# Designing a minibinder against adrenodoxin-like protein

The target was adrenodoxin-like protein: MPKITFVNRDGSEKTVNAPAGLSILEAAHQNDIDLEGACEGSLACSTCHVYVEETWLNKLDEATEDEEDMLDLAFGLTEQSRLGCQIILTEELDGIKVKLPPATRNISV

The starting binder: GPSPYEIVKRFLDRLAGLGSLSPKLRSHVKILRQHQDEDPEFLEIVLKNLEEAKPGESDEEIFEKVVDDFKRYQRKKRKKR

Backbone model:
């Protein structure tokens, strides 16, 4: 099983195992990681925004035009930004590390 | 007169109160509220679109333009192009 390390906002890390074929968002939800996914991976929002550690960034498939379009709304964008629902775990991504973005304070509507 | 922040907050509050707002646009209102406190360019984009609104344009139509402008702005910021 691929291992994923989530770096929390306070700098602490949690490493979990998840089967290949799950998205990073699905892996986070199954392991009680505080990663939002308001649209449940439908690319209708950017709440599953994560930062991919630089050493892993080049191992990912390029974001599609649809992912890029939705990323453009996210708070705190960097060149390391991806949507966690769009990163599908493979055996080649075993050990991938992602960082959670800053907590959002005005998410209630 | 109200501050730019207050004008934008009132606009987003009006949108959030619409019973007809699509789930996609409701999600966008939620996301964009995160920028109210931290991104003066977001405020300017909203104000510009409110000022340029044509007679008869709904708040939803104006907001769709805000979303498009803001995506364009953010794309430039994230990419060096």
């Amino acid at each position: 099983m691929p291992k994923i390390t989530f770096v929390n906002r306070d700098g602490s890390e949690k490493t979990v195992n998840a089967p290949a074929g799950l998205s990073i968002l699905e892996a986070a939800h199954q392991n009680d990681i505080d990663l939002e996914g308001a649209c449940e991976g439908s690319l209708a929002c950017s709440t599953c925004h994560v930062y991919v550690e630089e050493t892993w960034l080049n191992k990912l498939d390029e974001a599609t035009e649809d992912e890029e379009d939705m990323l453009d709304l996210a708070f705190g964008l960097t060149e390391q930004s991806r949507l966690g629902c769009q990163i599908i775990l493979t055996e080649e991504l075993d050990g991938i590390k992602v960082k959670l973005p800053p907590a959002t304070r005005n998410i209630s509507v | 007169g109200p501050s730019p922040y207050e004008i934008v907050k009132r606009f987003l509050d009006r949108l959030a109160g619409l019973g007809s707002l699509s789930p996609k646009l409701r999600s966008h209102v939620k996301i964009l509220r995160q920028h109210q406190d931290e991104d003066p360019e977001f405020l300017e984009i909203v104000l510009k679109n409110l000022e340029e609104a044509k007679p008869g344009e709904s708040d939803e139509e104006i907001f769709e333009k805000v979303v498009d402008d803001f995506k364009r702005y953010q794309r430039k910021k994230r990419k060096k192009r």

All structures and binding outcomes here were computed, with no measured affinities behind them.

## The binder's helices 2 and 4

The first step, L32->F + K71->D + R78->N, left the incumbent, the best design so far, as much the better predicted binder. On helix 4, K71 had formed a salt bridge with target D69, and R78 with target E68 and D72; L32, on helix 2, only grazed target L73. The variant had no reliable pose, but an aspartate facing those acids would plausibly be repelled.

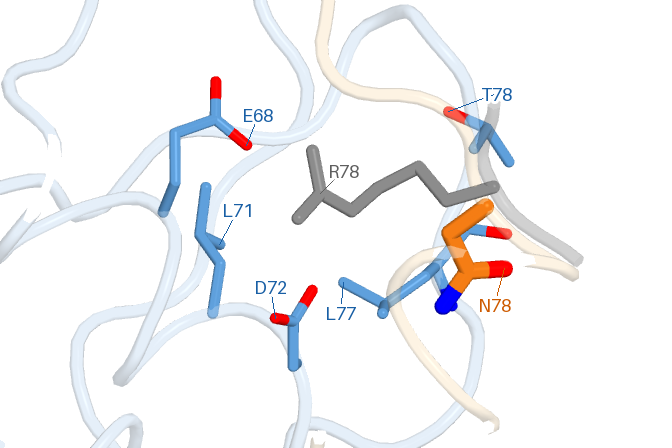
R78->N laid onto the earlier pose near target E68, D72 and L77, with the old side chain gray, the new one orange and target residues blue. Throughout, dashed lines are the polar contacts of just the one model drawn; the discussion ignores those that don't recur across predictions.

With A16->Y + L32->F + Q34->F, predicted recognition continued about unaltered. Binder F32 packed on target L73 while I31 lost that contact, perhaps an even trade. F34 kept glutamine's contact with target F75 and exchanged T104 for A103 and R105. Position 16, on helix 1, made no steady contact either way.

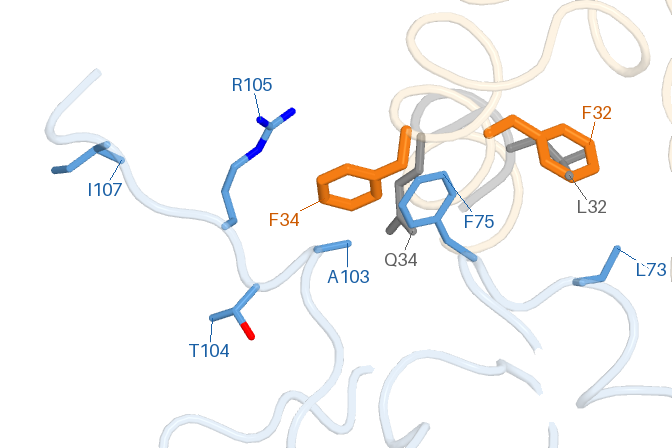
Q34->F and L32->F near target L73, F75, A103 and R105.

The model suggested that K30->N + R33->F + R75->Q hindered recognition. Binder K30 had paired with target E36 and R75 with target D72, while R33 only brushed the target's tail. No dependable pose emerged, but removing positive charges opposite an acidic surface may have been costly.

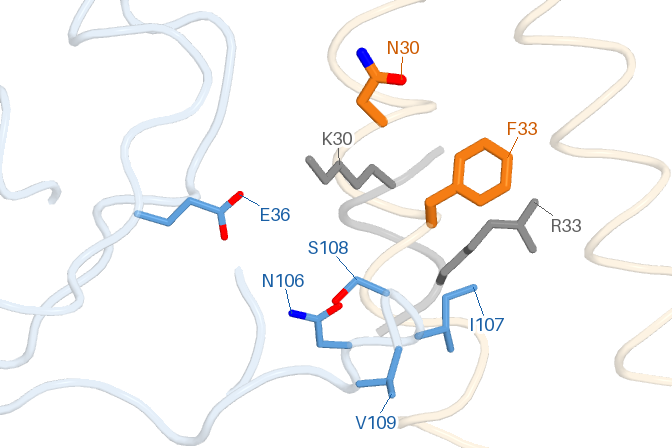
K30->N and R33->F near target E36, N106, I107 and V109.

Against I31->M + K71->Y + R78->Y, the incumbent remained by far the better predicted binder. Binder I31 had rested on target L73, and neither tyrosine could form the salt bridges of the residue it replaced. Without a trustworthy pose, lost charge could not be separated from awkward bulk.

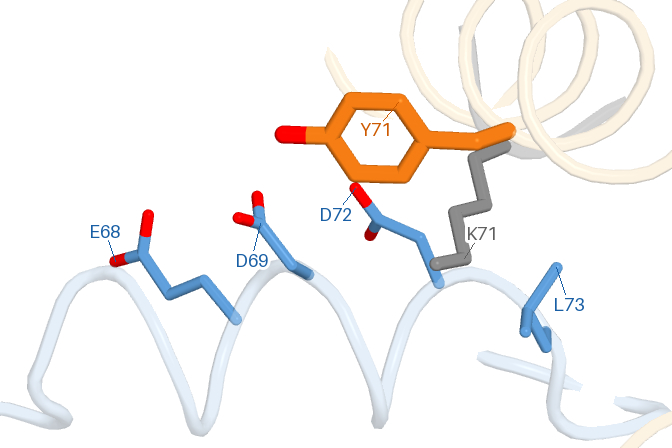
K71->Y near target E68, D69, D72 and L73.

After V29->K + R78->K, predicted recognition deteriorated sharply, and the pose was uncertain. Binder V29 had no steady target contact, and lysine preserved the charge at 78, so the old contacts offered little explanation.

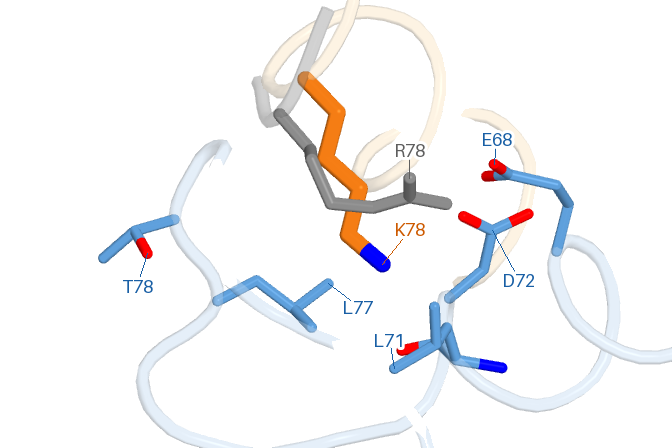
R78->K laid onto the earlier pose near target E68, L71, D72 and L77.

## Around the binder's K71

The model suggested that D37->L + K71->R hindered recognition, and it could not place the variant reliably. Leucine could not keep the hydrogen bond from binder loop residue D37 to target N106. Arginine retained the charge at 71, but its broad tip may have fitted less well among target D69, D72 and L73.

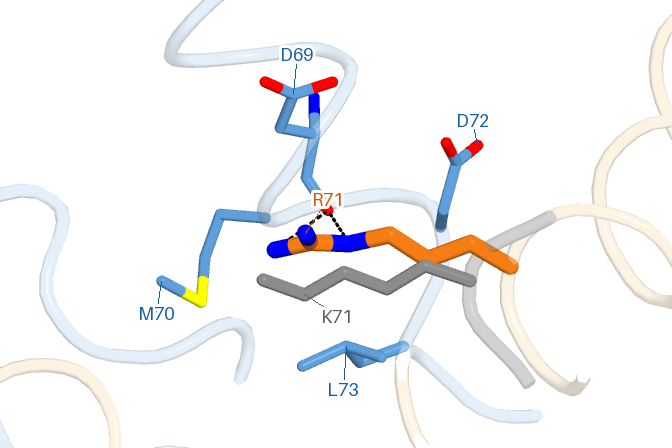
K71->R near target D69, D72 and L73.

The incumbent was predicted to bind far better than F70->L + K71->E. Binder F70 had only skimmed target D72 and L73. Although the new pose was unresolved, charge reversal beside target D69 and D72 was the likelier culprit.

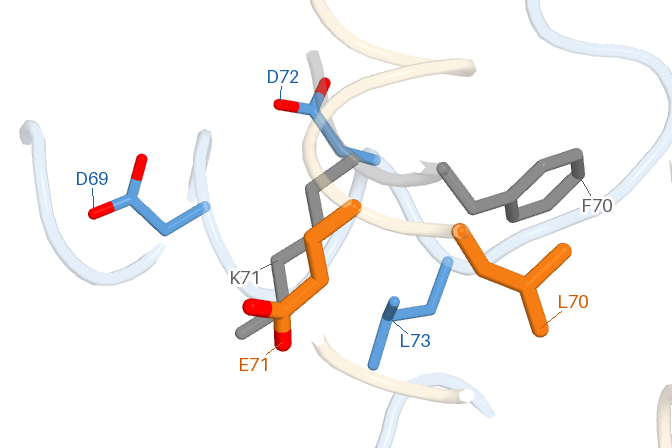
K71->E and F70->L near target D69, D72 and L73.

With K30->S + K71->V, predicted recognition deteriorated, again without a firm pose. Both binder lysines had combined a salt bridge with packing, K30 against target I107 and V109, and K71 against L73. Short, neutral side chains presumably could not do both jobs.

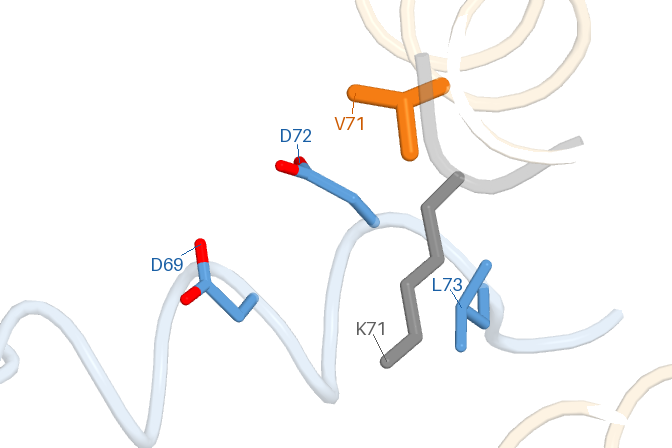
K71->V near target D69, D72 and L73.

## Target L73 and the adjoining loop

The model suggested that I31->F + Q74->M + R78->H greatly hindered recognition. Binder Q74 had hydrogen-bonded to the backbone of target D72 and A74, which methionine could not reproduce. Phenylalanine may also have crowded target L73, though no credible pose was available to show it.

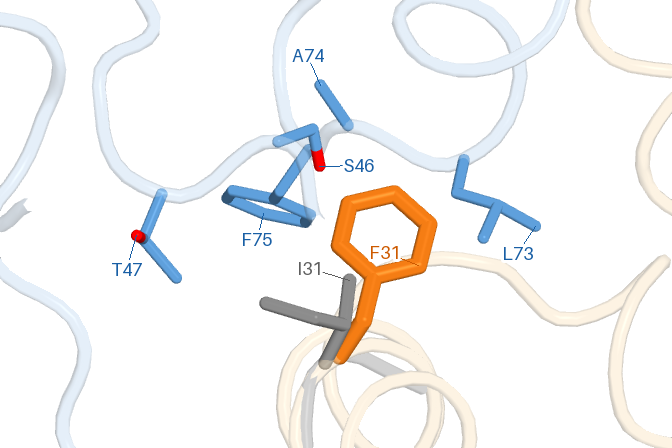
I31->F laid onto the earlier pose near target S46, L73 and F75.

I31->A + R78->A far outperformed the incumbent as a predicted binder and took its place. Binder A31 still packed on target L73. A78 gave up the salt bridges to target E68 and D72 and lay against L77 and T78, while binder S27 gained packing on target A44. Those salt bridges were therefore dispensable in this combination. Smaller side chains may have let the helices settle more snugly, but neither alanine was tested alone.

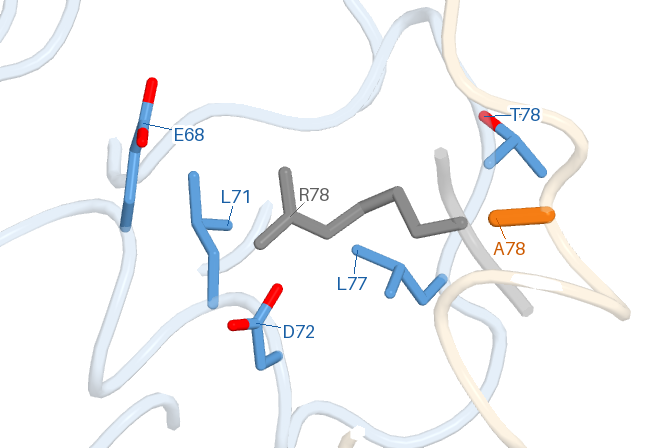
R78->A near target E68, D72, L77 and T78.

With K24->R + Q74->N, predicted recognition improved, and both replacements were kept. On helix 2, K24 had hardly reached target D69, whereas the longer arginine formed a salt bridge with it. Binder N74 preserved the backbone hydrogen bonds to target D72 and A74 with a shorter amide, and packed on L77 instead of D72. Binder K71 also regained packing on D69, lost in the previous step.

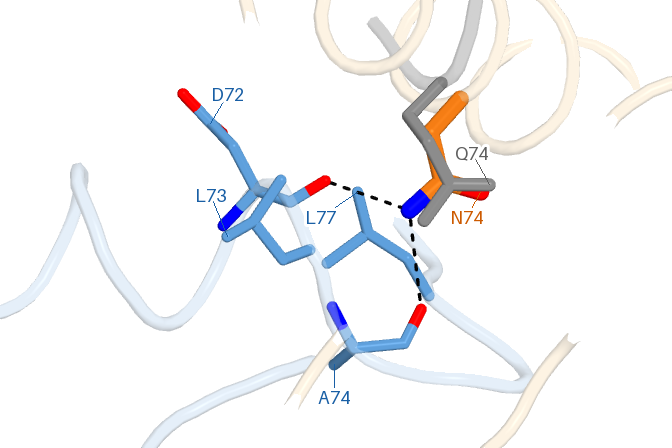
Q74->N near target D72, A74 and L77.

The model suggested that L32->F + K71->R + R81->H severely hindered recognition. Binder F32 moved from target L73 to F75, and R71 bonded to the backbone of target D69 in place of lysine's salt bridge. At the binder's C-terminus, H81 lost arginine's hydrogen bonds to the backbone of target G76 and L77. The pose shifted, and binder R24 and H28 lost their bonds to D69 too, which probably added to the cost.

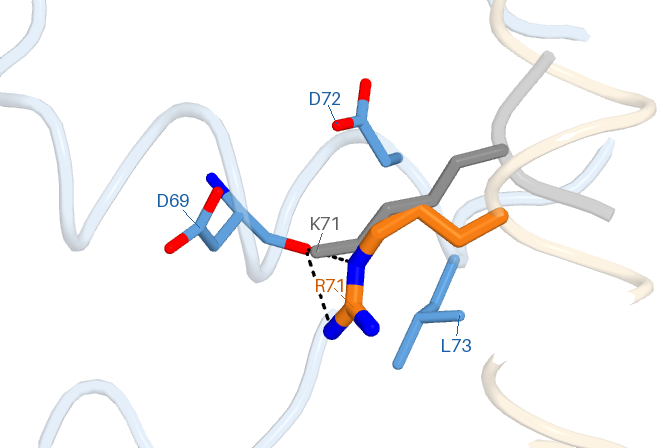
K71->R near target D69, D72 and L73.

Against A31->Y + K71->S, the incumbent stayed much the better predicted binder. Binder Y31 reached target S46, T47, A74 and F75 but left L73, while S71 touched only target D72. The pose shifted and again broke the bonds from R24 and H28 to target D69. The ring's broader contact apparently could not compensate.

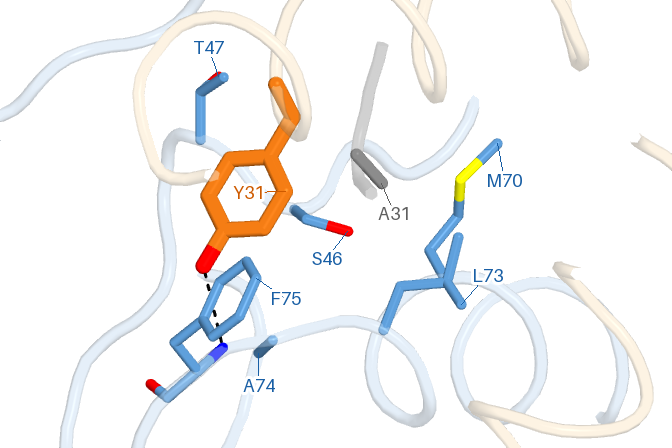
A31->Y near target S46, T47, L73, A74 and F75.

## The target backbone from D72 to F75

With H35->Y + D68->A + K77->A, predicted recognition improved, giving a new incumbent. On helix 2, H35 had packed on target F75 and hydrogen-bonded to the backbone of L73. Tyrosine kept both and extended the bonding to the backbone of A74 and F75. Binder Q34 also switched its hydrogen bond from target S46 to the L73 backbone. Binder positions 68 and 77 made no steady contact before or after, so tyrosine was the likeliest contributor, though it was not isolated.

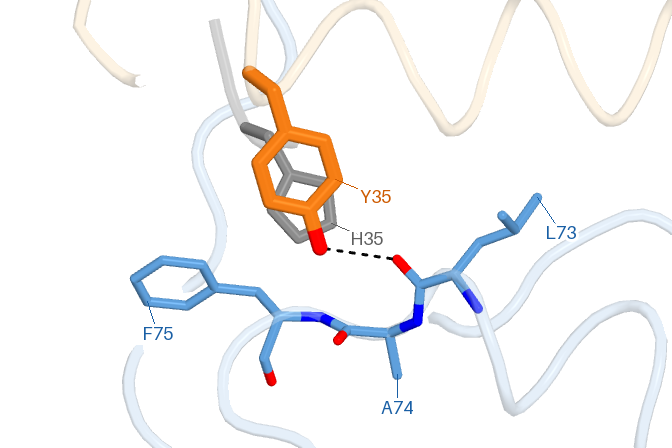
H35->Y near target L73, A74 and F75.

The model suggested that R24->E + N74->R strongly hindered recognition, and it found no convincing pose. Glutamate put a negative charge where binder R24 had paired with target D69. Arginine was probably too long for the spot where binder N74 had bonded to the target backbone.

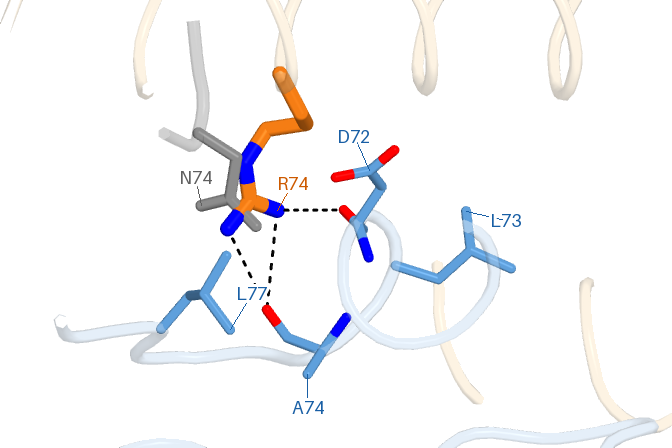
N74->R near target D72, A74 and L77.

The incumbent was also predicted to bind far better than Q34->E + K79->Y. Binder E34 lost the hydrogen bond to the target L73 backbone and only grazed T104; glutamate cannot donate such a bond as glutamine does. Binder Y79 still packed on target E79, but without a positive charge. Since phenylalanine at 34 had been tolerated earlier, the more negative charge may have mattered more than the lost bond.

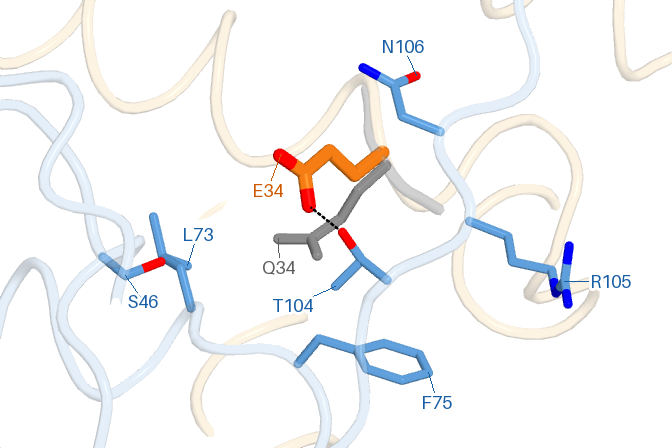
Q34->E near target S46, L73 and T104.

## The whole interface

The best design carried K24->R + I31->A + H35->Y + D68->A + Q74->N + K77->A + R78->A. It was predicted to bind far better than the start, with a confidently modelled interface.

Its sequence: GPSPYEIVKRFLDRLAGLGSLSPRLRSHVKALRQYQDEDPEFLEIVLKNLEEAKPGESDEEIFEKVVADFKRYNRKAAKKR

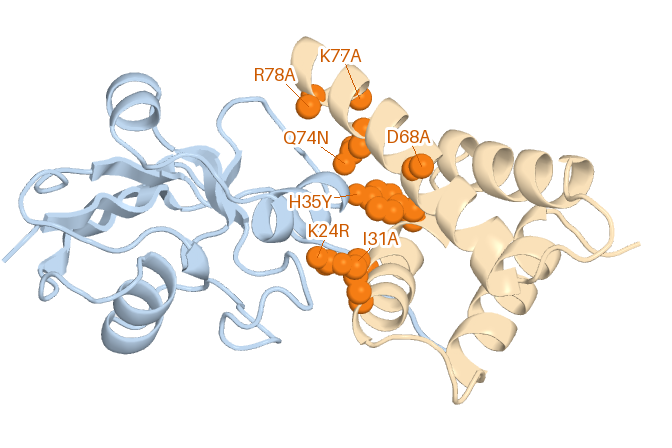
The final complex, with the target pale blue, the binder pale orange and side chains that differ from the start as orange spheres.

The predictions favored a binder that gripped target L73 between helices 2 and 4, using H28, A31, F70 and K71. Around it, they favored well-placed positive charges: binder R24 and K71 at target D69, and R75 at target D72. Binder Q34, Y35, N74 and R81 supplied polar groups to the exposed target backbone from D72 to L77, with the Y35 ring also packing on target F75. At binder positions 31 and 78, a pair of alanines was preferred.

The designs predicted to fare worse carried acids at binder positions 24, 34 or 71, any substitute tried for K71, larger residues at 31, or methionine or arginine at 74. These replacements always came with others, so each warning remains an inference.